# Fitting a nanobody to a DUF3052 protein, substitution by substitution

The surface covered by this nanobody combined part of a helix, residues from neighbouring strands and a loop near the target's C-terminus. It offered a mixture of charged, polar and hydrophobic side chains. The target was a DUF3052 domain-containing protein from Cellulomonas sp. WB94, and the binder was a 113-residue VHH.

Target sequence: MATKLLLKPGAALWVSDTATLDLVGTLPAGVTRVDAISSAGVAVLRAESRAAVDALLVAHGDRLAAVPVLWVLYPKGNRADINRDSLWPLLVPHGLRPITQVSVDDVWSALRFRALKEGERQMGDNG

Starting nanobody: QVQLQESGGGLVQAGGSLRLSCAASGNIDDIVIMGWYRQAPGKEREFVAAIFSNGVLDYADSVKGRFTISRDNAKNTVYLQMNSLKPEDTAVYYCASNDGRYWGQGTQVTVSS

In silico complex, binder last:
């Protein structure tokens, strides 16, 4: 799983909780867990519910765009009060746009976000 | 893996219209974004329009109001309706998905004055 999440040897990893580490799986050599998301080369957030996303955005929302590799794990299907389509609008105001997805297991998918490029217009204003 | 196939390019006079199609096949559940880019001779490839899996749309300023992107989920096909075409719209148009992870082969659009 770590390879699919672009977690390379020696990377600085931030995770939103211990259960998220189980989903990442075996860490490459020299990966260091960091206490502050602003120090992460790779950050993995677990969006188990709408309330979990809201709390993560209160705590970290203004720092997310500076993370080089940002993943948000969400439950597949309609298993929770959050899904891929409802997750998106919550992160867009923080200067992020979704760019790709990978499957983690039968329950979880990971959606990757990146910061807007210089001169790039924010998504959602055209529809 | 995702495969993208464009169609609908051609020659049209200024003020005319064309509709491009992009059919997606393969691991289509992995698609988060489908969209269009274009490249004129001697210029860099530029963004034109995108549609996201949740239905959100985005357009470059140069085409907003003239071009419309849409999707048929049953056919896994994205369309670009291009109206009020101008000679500066002349380019190879590429279908792309997931922020440029997958690309089609391109289709030529030529707008004569």
């Amino acid at each position: 799983m770590a390879t699919k999440l672009l977690l390379k040897p020696g990377a600085a990893l931030w995770v939103s909780d211990t259960a998220t580490l189980d989903l990442v799986g075996t860490l490459p050599a020299g990966v260091t867990r960091v206490d502050a998301i602003s120090s992460a080369g790779v950050a993995v957030l677990r969006a188990e519910s709408r309330a979990a996303v809201d709390a993560l955005l209160v705590a970290h929302g203004d720092r997310l765009a500076a993370v080089p590799v940002l993943w948000v794990l969400y439950p597949k299907g309609n298993r929770a009060d959050i899904n891929r389509d409802s997750l998106w609008p919550l992160l867009v105001p923080h200067g992020l746009r979704p760019i790709t997805q990978v499957s983690v297991d039968d329950v979880w998918s990971a959606l990757r976000f990146r910061a807007l490029k210089e001169g790039e217009r924010q998504m959602g204003d055209n529809g | 893996q995702v495969q993208l196939q464009e169609s609908g390019g051609g020659l049209v006079q200024a003020g005319g219209s064309l509709r491009l199609s992009c059919a997606a096949s393969g691991n289509i559940d992995d698609i988060v974004i489908m969209g269009w880019y274009r490249q004129a001779p001697g210029k860099e490839r530029e963004f034109v329009a995108a549609i996201f899996s949740n239905g959100v749309l985005d357009y470059a300023d140069s085409v907003k109001g003239r071009f419309t992107i849409s999707r048929d989920n049953a056919k896994n096909t994205v369309y670009l309706q291009m109206n009020s075409l101008k000679p500066e719209d002349t380019a190879v148009y590429y279908c792309a998905s997931n922020d440029g992870r997958y690309w089609g082969q391109g289709t030529q659009v030529t707008v004569s004055s």

Every structure and outcome here was a computed view of the interface, not a laboratory measurement. Numbering runs sequentially along each chain, without an antibody scheme, and residues belong to the nanobody unless marked as the target's. Each candidate was built from the running best and compared with it.

## Side chains across the three CDRs

The S53E+D58E+R101P candidate looked like a worse binder in the prediction than the starting design. It added an acid to CDR2, lengthened another and put proline in CDR3. Neither sequence could be placed reliably on the target, so there were no contacts to explain the difference.

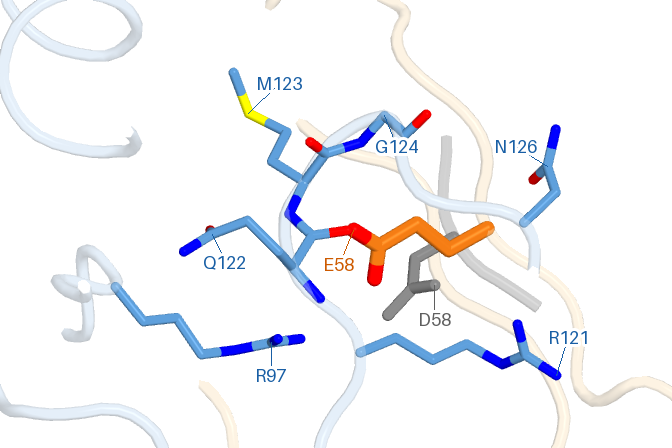
D58E is shown near target R97, R121 and M123, with the old side chain in gray, the new one in orange and target residues in blue. Only one of the repeated predictions is pictured each time, with dashes for its possible hydrogen bonds; the text counts only contacts that most of the models share.

With V32Y made in CDR1, recognition of the target was predicted to deteriorate. Exchanging a small branched side chain for a large aromatic one left the binding mode unresolved.

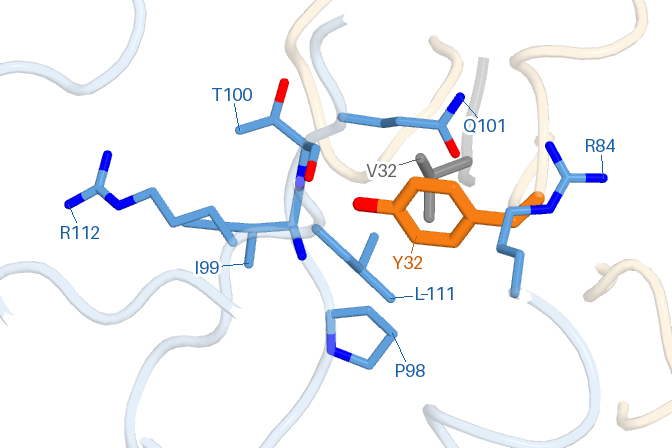
V32Y is shown with target R84, P98, I99, T100, Q101 and L111.

V32A+S53D was expected to weaken the complex. It trimmed the CDR1 side chain and added a negative charge to CDR2, again without a dependable placement. The starting design remained the running best.

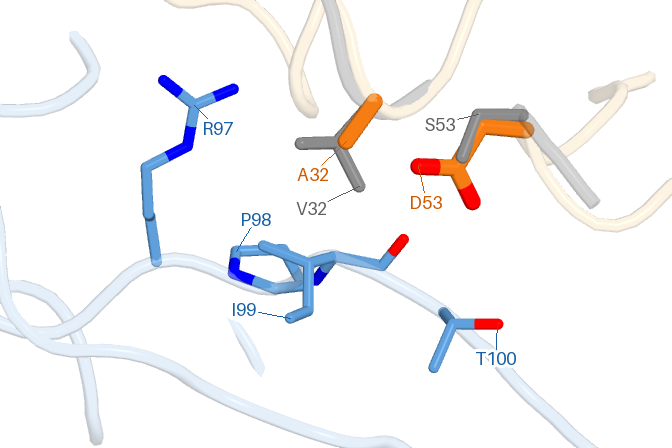
V32A+S53D is shown near target R97, P98, I99 and T100, with the old binder laid onto the new pose.

Carrying V56A+R101E, the modelled complex appeared more stable, and this candidate became the running best. The nanobody now had a defined position, with A56 in CDR2 grazing target G124 and E101 in CDR3 hydrogen bonding to target T100. Reversing the charge at 101 plausibly suited an arginine-rich surface, although neither substitution was tested alone.

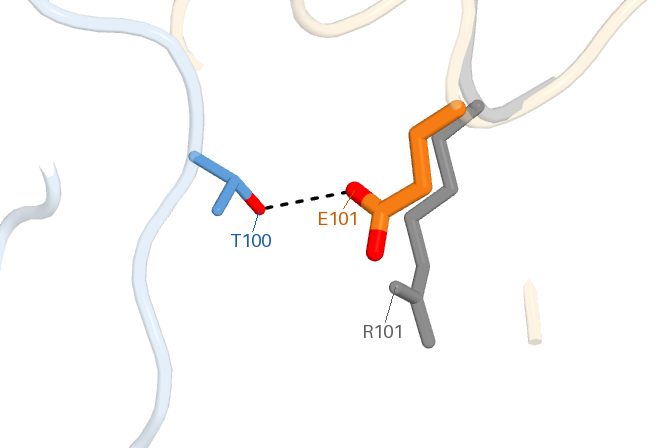
R101E is shown beside target T100.

The D99N+E101D candidate was predicted to be a far worse binder than the running best. In CDR3, D99 had rested against target I99 and formed a salt bridge with target R114, despite the like charge of target E120 nearby. Asparagine removed the charge at 99, while aspartate shortened the side chain that had reached target T100. Either could explain why the nanobody no longer docked convincingly.

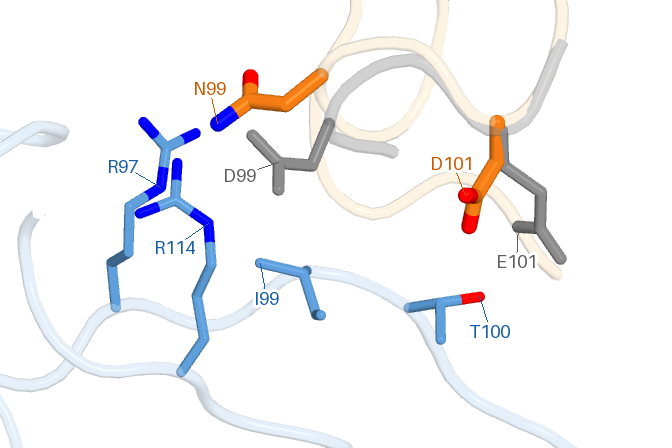
D99N+E101D is laid onto the earlier design's pose, near target R97, I99, T100 and R114.

With I33M+Y59V, predicted recognition continued essentially unaltered, and the pair was not kept. I33 in CDR1 had only brushed target R97 and P98, and methionine found no consistent partner. Y59 in CDR2 had made a backbone hydrogen bond to target R121, whereas valine lightly touched target R121 and N126. The contacts did not show why losing that bond cost so little.

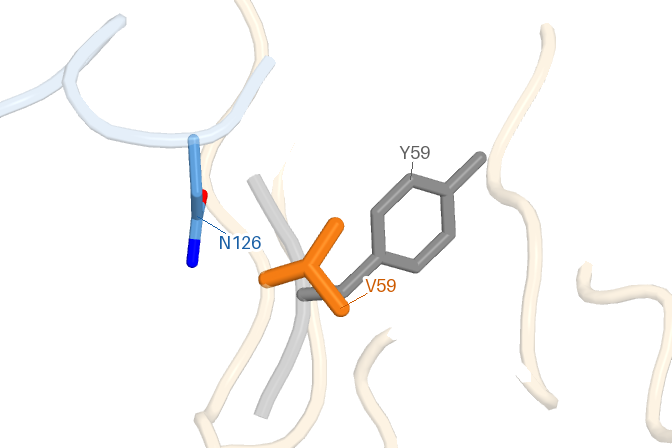
Y59V is shown beside target N126.

## CDR1 and CDR2 at the target's helix and strands

V32Y+F52L+D58A was expected to strengthen the complex, and all three substitutions were carried forward. V32 had lain against target P98, T100, Q101 and L111. Tyrosine kept target Q101 and reached the target's helix at R84, D85 and W88, hydrogen bonding to the last two. L52 retained phenylalanine's partners, target W88 and M123, while A58 exchanged a salt bridge with target R121 for packing against target M123.

Nearby, I33 settled against target P98 and I99, and D30 replaced D29 in a backbone hydrogen bond to target Q101. Since V32Y alone had hurt the starting design, any benefit from tyrosine probably depended on the surrounding sequence.

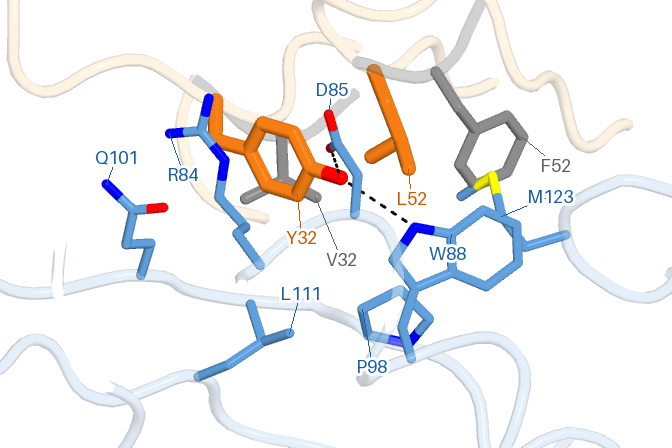
V32Y+F52L is shown with target R84, D85, W88, Q101 and M123.

Carrying I33N+L52F+L57T, the computed complex appeared far less stable and lost its defined arrangement. Asparagine put a polar group where I33 had met target P98 and I99, and phenylalanine restored bulk beside target W88 and M123. Threonine replaced a leucine whose backbone had paired with target G124. The damage could not be assigned to any one of them.

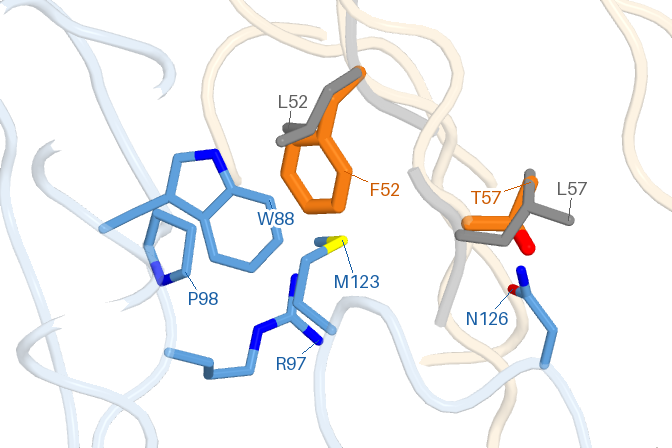
L52F+L57T is laid onto the earlier design's pose, near target W88, P98, M123 and N126.

The Y32L+I33T candidate looked like a much poorer binder in the prediction, with no trustworthy placement. Leucine could not supply tyrosine's hydrogen bonds to target D85 and W88, and threonine offered less nonpolar surface to target P98 and I99. Shrinking both neighbours may have left CDR1 with too little contact.

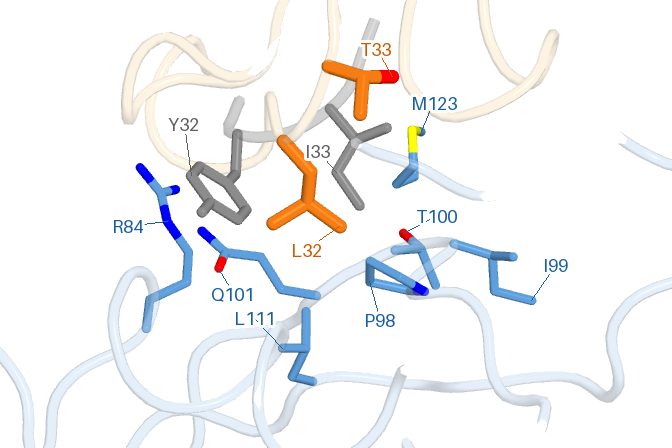
Y32L+I33T is shown with target R84, P98, I99, Q101 and L111.

With Y32Q+Y59E, recognition was predicted to deteriorate sharply, and the binding mode became uncertain. Glutamine could still form hydrogen bonds but lacked the ring that had lain against the target's helix. Y59 had paired with target R121 backbone to backbone, which glutamate could do in principle, though a new side chain might have disturbed that stretch of CDR2.

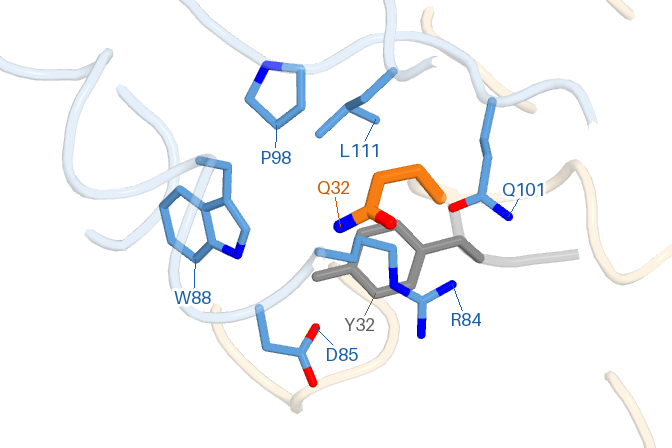
Y32Q is shown with target R84, D85, W88 and Q101.

L52D alone was expected to weaken the complex severely. Leucine had sat against target W88 and M123, and with aspartate no reliable pose remained. The likely reason was the cost of stripping water from a carboxylate beside two hydrophobic side chains, both of which leucine and phenylalanine had been able to contact.

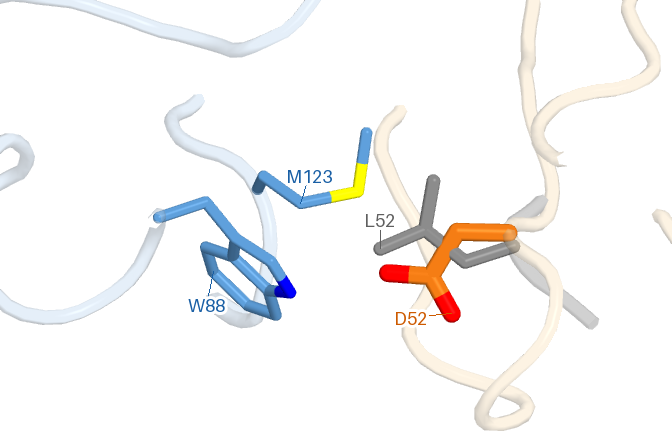
L52D is laid onto the earlier design's pose, beside target W88 and M123.

Carrying I33E+A50S, the modelled complex appeared more stable, making this the new running best. E33 gave up isoleucine's packing against target P98 and I99 for a salt bridge with target R97. S50 in CDR2 hydrogen bonded to that same arginine, which alanine had only skimmed. Unlike the neutral residues tried at 33, glutamate could complement the arginine's charge, though its contribution was not separated from serine's.

Y32 also shifted, gaining contact with target P98, I99 and T100 while losing its hydrogen bonds to target D85 and W88. Those bonds were apparently dispensable.

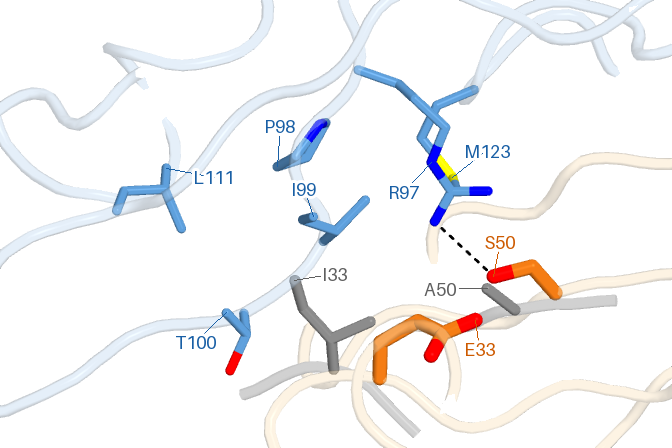
I33E+A50S is shown with target R97, P98, I99 and M123.

## CDR2 along the target's C-terminal loop

The A56P+L57V candidate looked like neither a better nor a worse binder in the prediction, so the running best stayed. Proline kept alanine's contact with target W88 and added target M123, while valine preserved the main-chain hydrogen bond from position 57 to target G124. Elsewhere, N54 gained a hydrogen bond to target D85 and S53 lost one to target R84, so the changes may have balanced out.

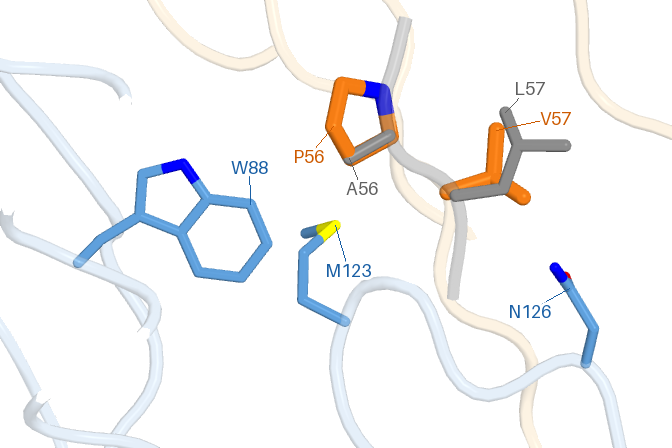
A56P+L57V is shown with target W88, M123 and N126.

With L57H, predicted recognition deteriorated greatly. Yet histidine kept the backbone bond to target G124 and added both packing and a hydrogen bond with target N126. Y32 regained its bonds to target D85 and W88 but left target I99 and T100, and framework residue D61 stopped packing against target R121. These shifts may have mattered, but they did not clearly explain so large a drop. Extra contacts at the substituted residue were a poor guide to the whole interface.

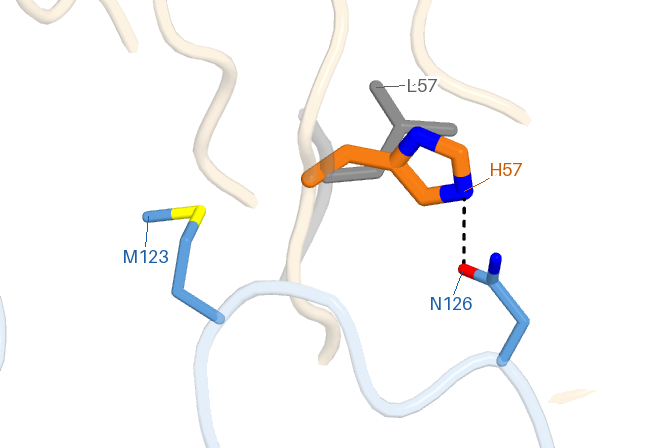
L57H is shown beside target M123 and N126.

## Around target R84 and the P98 to Q101 strand

Y32H was expected to weaken the complex substantially. Tyrosine had spanned target R84, P98, I99, T100, Q101 and L111, and with histidine the nanobody could not be positioned with confidence. This single substitution gave the cleanest evidence for tyrosine in this background, suggesting that a smaller, more polar ring could not fill the same space.

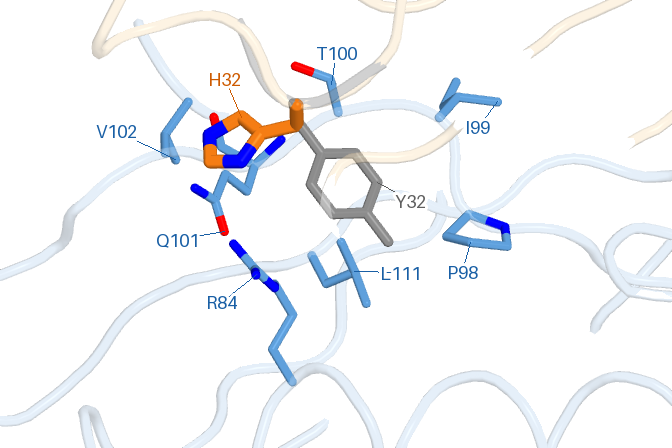
Y32H is laid onto the earlier design's pose, near target R84, P98, I99, T100, Q101 and L111.

Carrying Y32V+A58D+N98D, the computed complex appeared much less stable and had no settled geometry. Valine removed the broad ring, and D58 put a charge where alanine had touched target M123. In CDR3, D98 replaced an amide that had both packed against and hydrogen bonded to target T100.

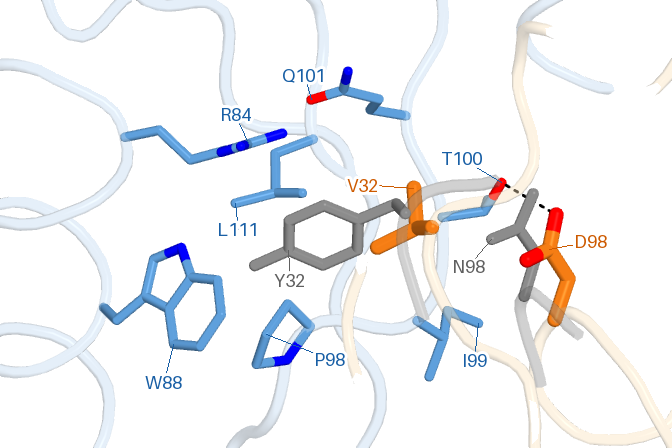
Y32V+N98D is shown with target R84, W88, P98, T100 and Q101.

The Y32V+N98D candidate was also predicted to be a far worse binder, again without a clear pose. A58D was therefore not needed for a large loss. The missing ring was a plausible cause, but so was the loss of asparagine's side-chain hydrogen bond donor beside target T100.

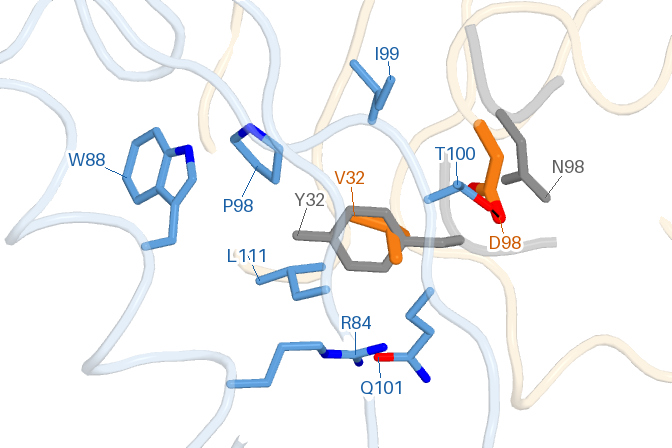
Y32V+N98D is shown near target P98, I99, T100, Q101 and L111.

With Y32S+N54K+L57R, recognition was predicted to fall off steeply. Serine made only glancing contact with target I99 and T100. N54 had rested against target D85, but lysine brought a positive charge close to target R84, and R57 lost the backbone pairing with target G124. E33 picked up contacts with target I99 and R114, while S53 and N98 lost their hydrogen bonds. Reduced packing and charge repulsion probably both contributed.

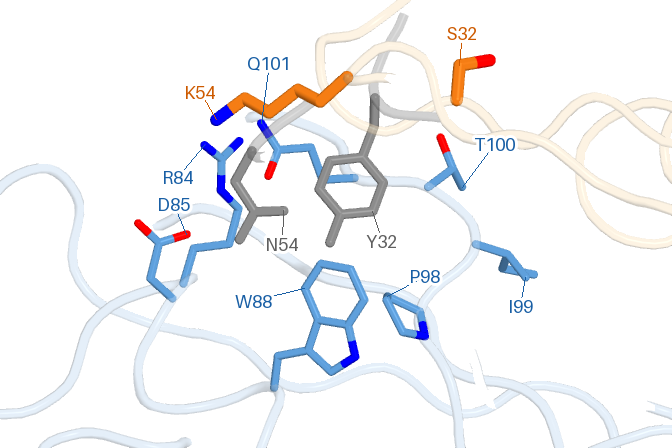
Y32S+N54K is shown with target R84, D85, I99 and T100.

S53D was expected to strengthen the complex, and it was kept. Serine's hydrogen bond to target R84 became a salt bridge, so the gain most likely came from placing a complementary charge at an existing contact. The same substitution had been part of a losing pair with V32A, on a starting design that had no defined position on the target.

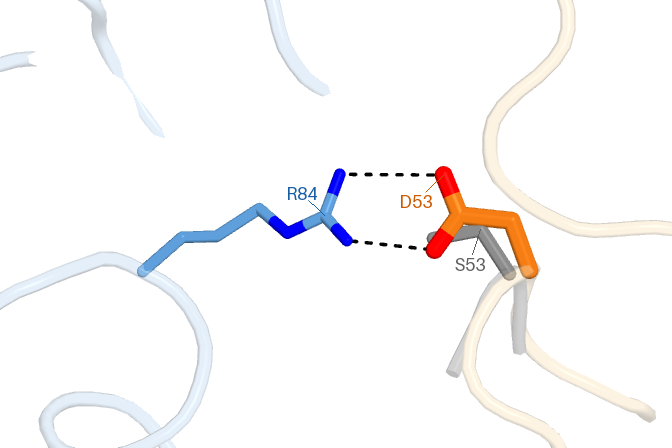
S53D is shown beside target R84.

## What this surface wanted from a binder

The best design overall carried V32Y+I33E+A50S+F52L+S53D+V56A+D58A+R101E. It was predicted to bind far better than the start, with a confidently modelled interface.

Final nanobody: QVQLQESGGGLVQAGGSLRLSCAASGNIDDIYEMGWYRQAPGKEREFVASILDNGALAYADSVKGRFTISRDNAKNTVYLQMNSLKPEDTAVYYCASNDGEYWGQGTQVTVSS

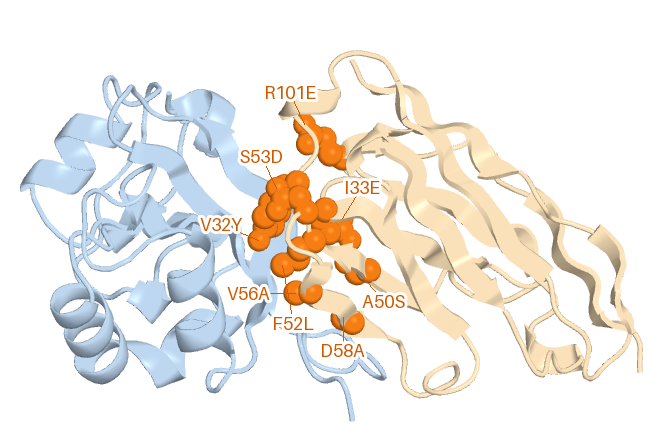
The whole final complex is shown with the target in pale blue, the binder in pale orange and the side chains that differ from the start as orange spheres.

The predictions favored acids facing the target's arginines: E33 at target R97, supported by S50, then D53 at target R84, D99 at target R114 and framework D61 at target R121. They also favored close packing, with a broad tyrosine at 32 across the target's P98 to Q101 strand, leucine at 52 against target W88, P98 and M123, and small nonpolar residues at 56 and 58 beside target M123.

Backbone hydrogen bonds from L57, Y59 and D61 held the target's loop at G124, R121 and G119, respectively, while neutral N98 bonded to target T100. E101 arrived with the first gain but was not among the final contacts, leaving its role uncertain.

The predictions most clearly disfavored aspartate at 52 and histidine at 32 or 57. Less directly, combined substitutions argued against other smaller residues at 32, positive charges at 54 and 57, an acid at 98 and removal of the acid at 99. Added negative charge fared best where an arginine was positioned to meet it and the hydrophobic contacts with target W88 and M123 stayed intact.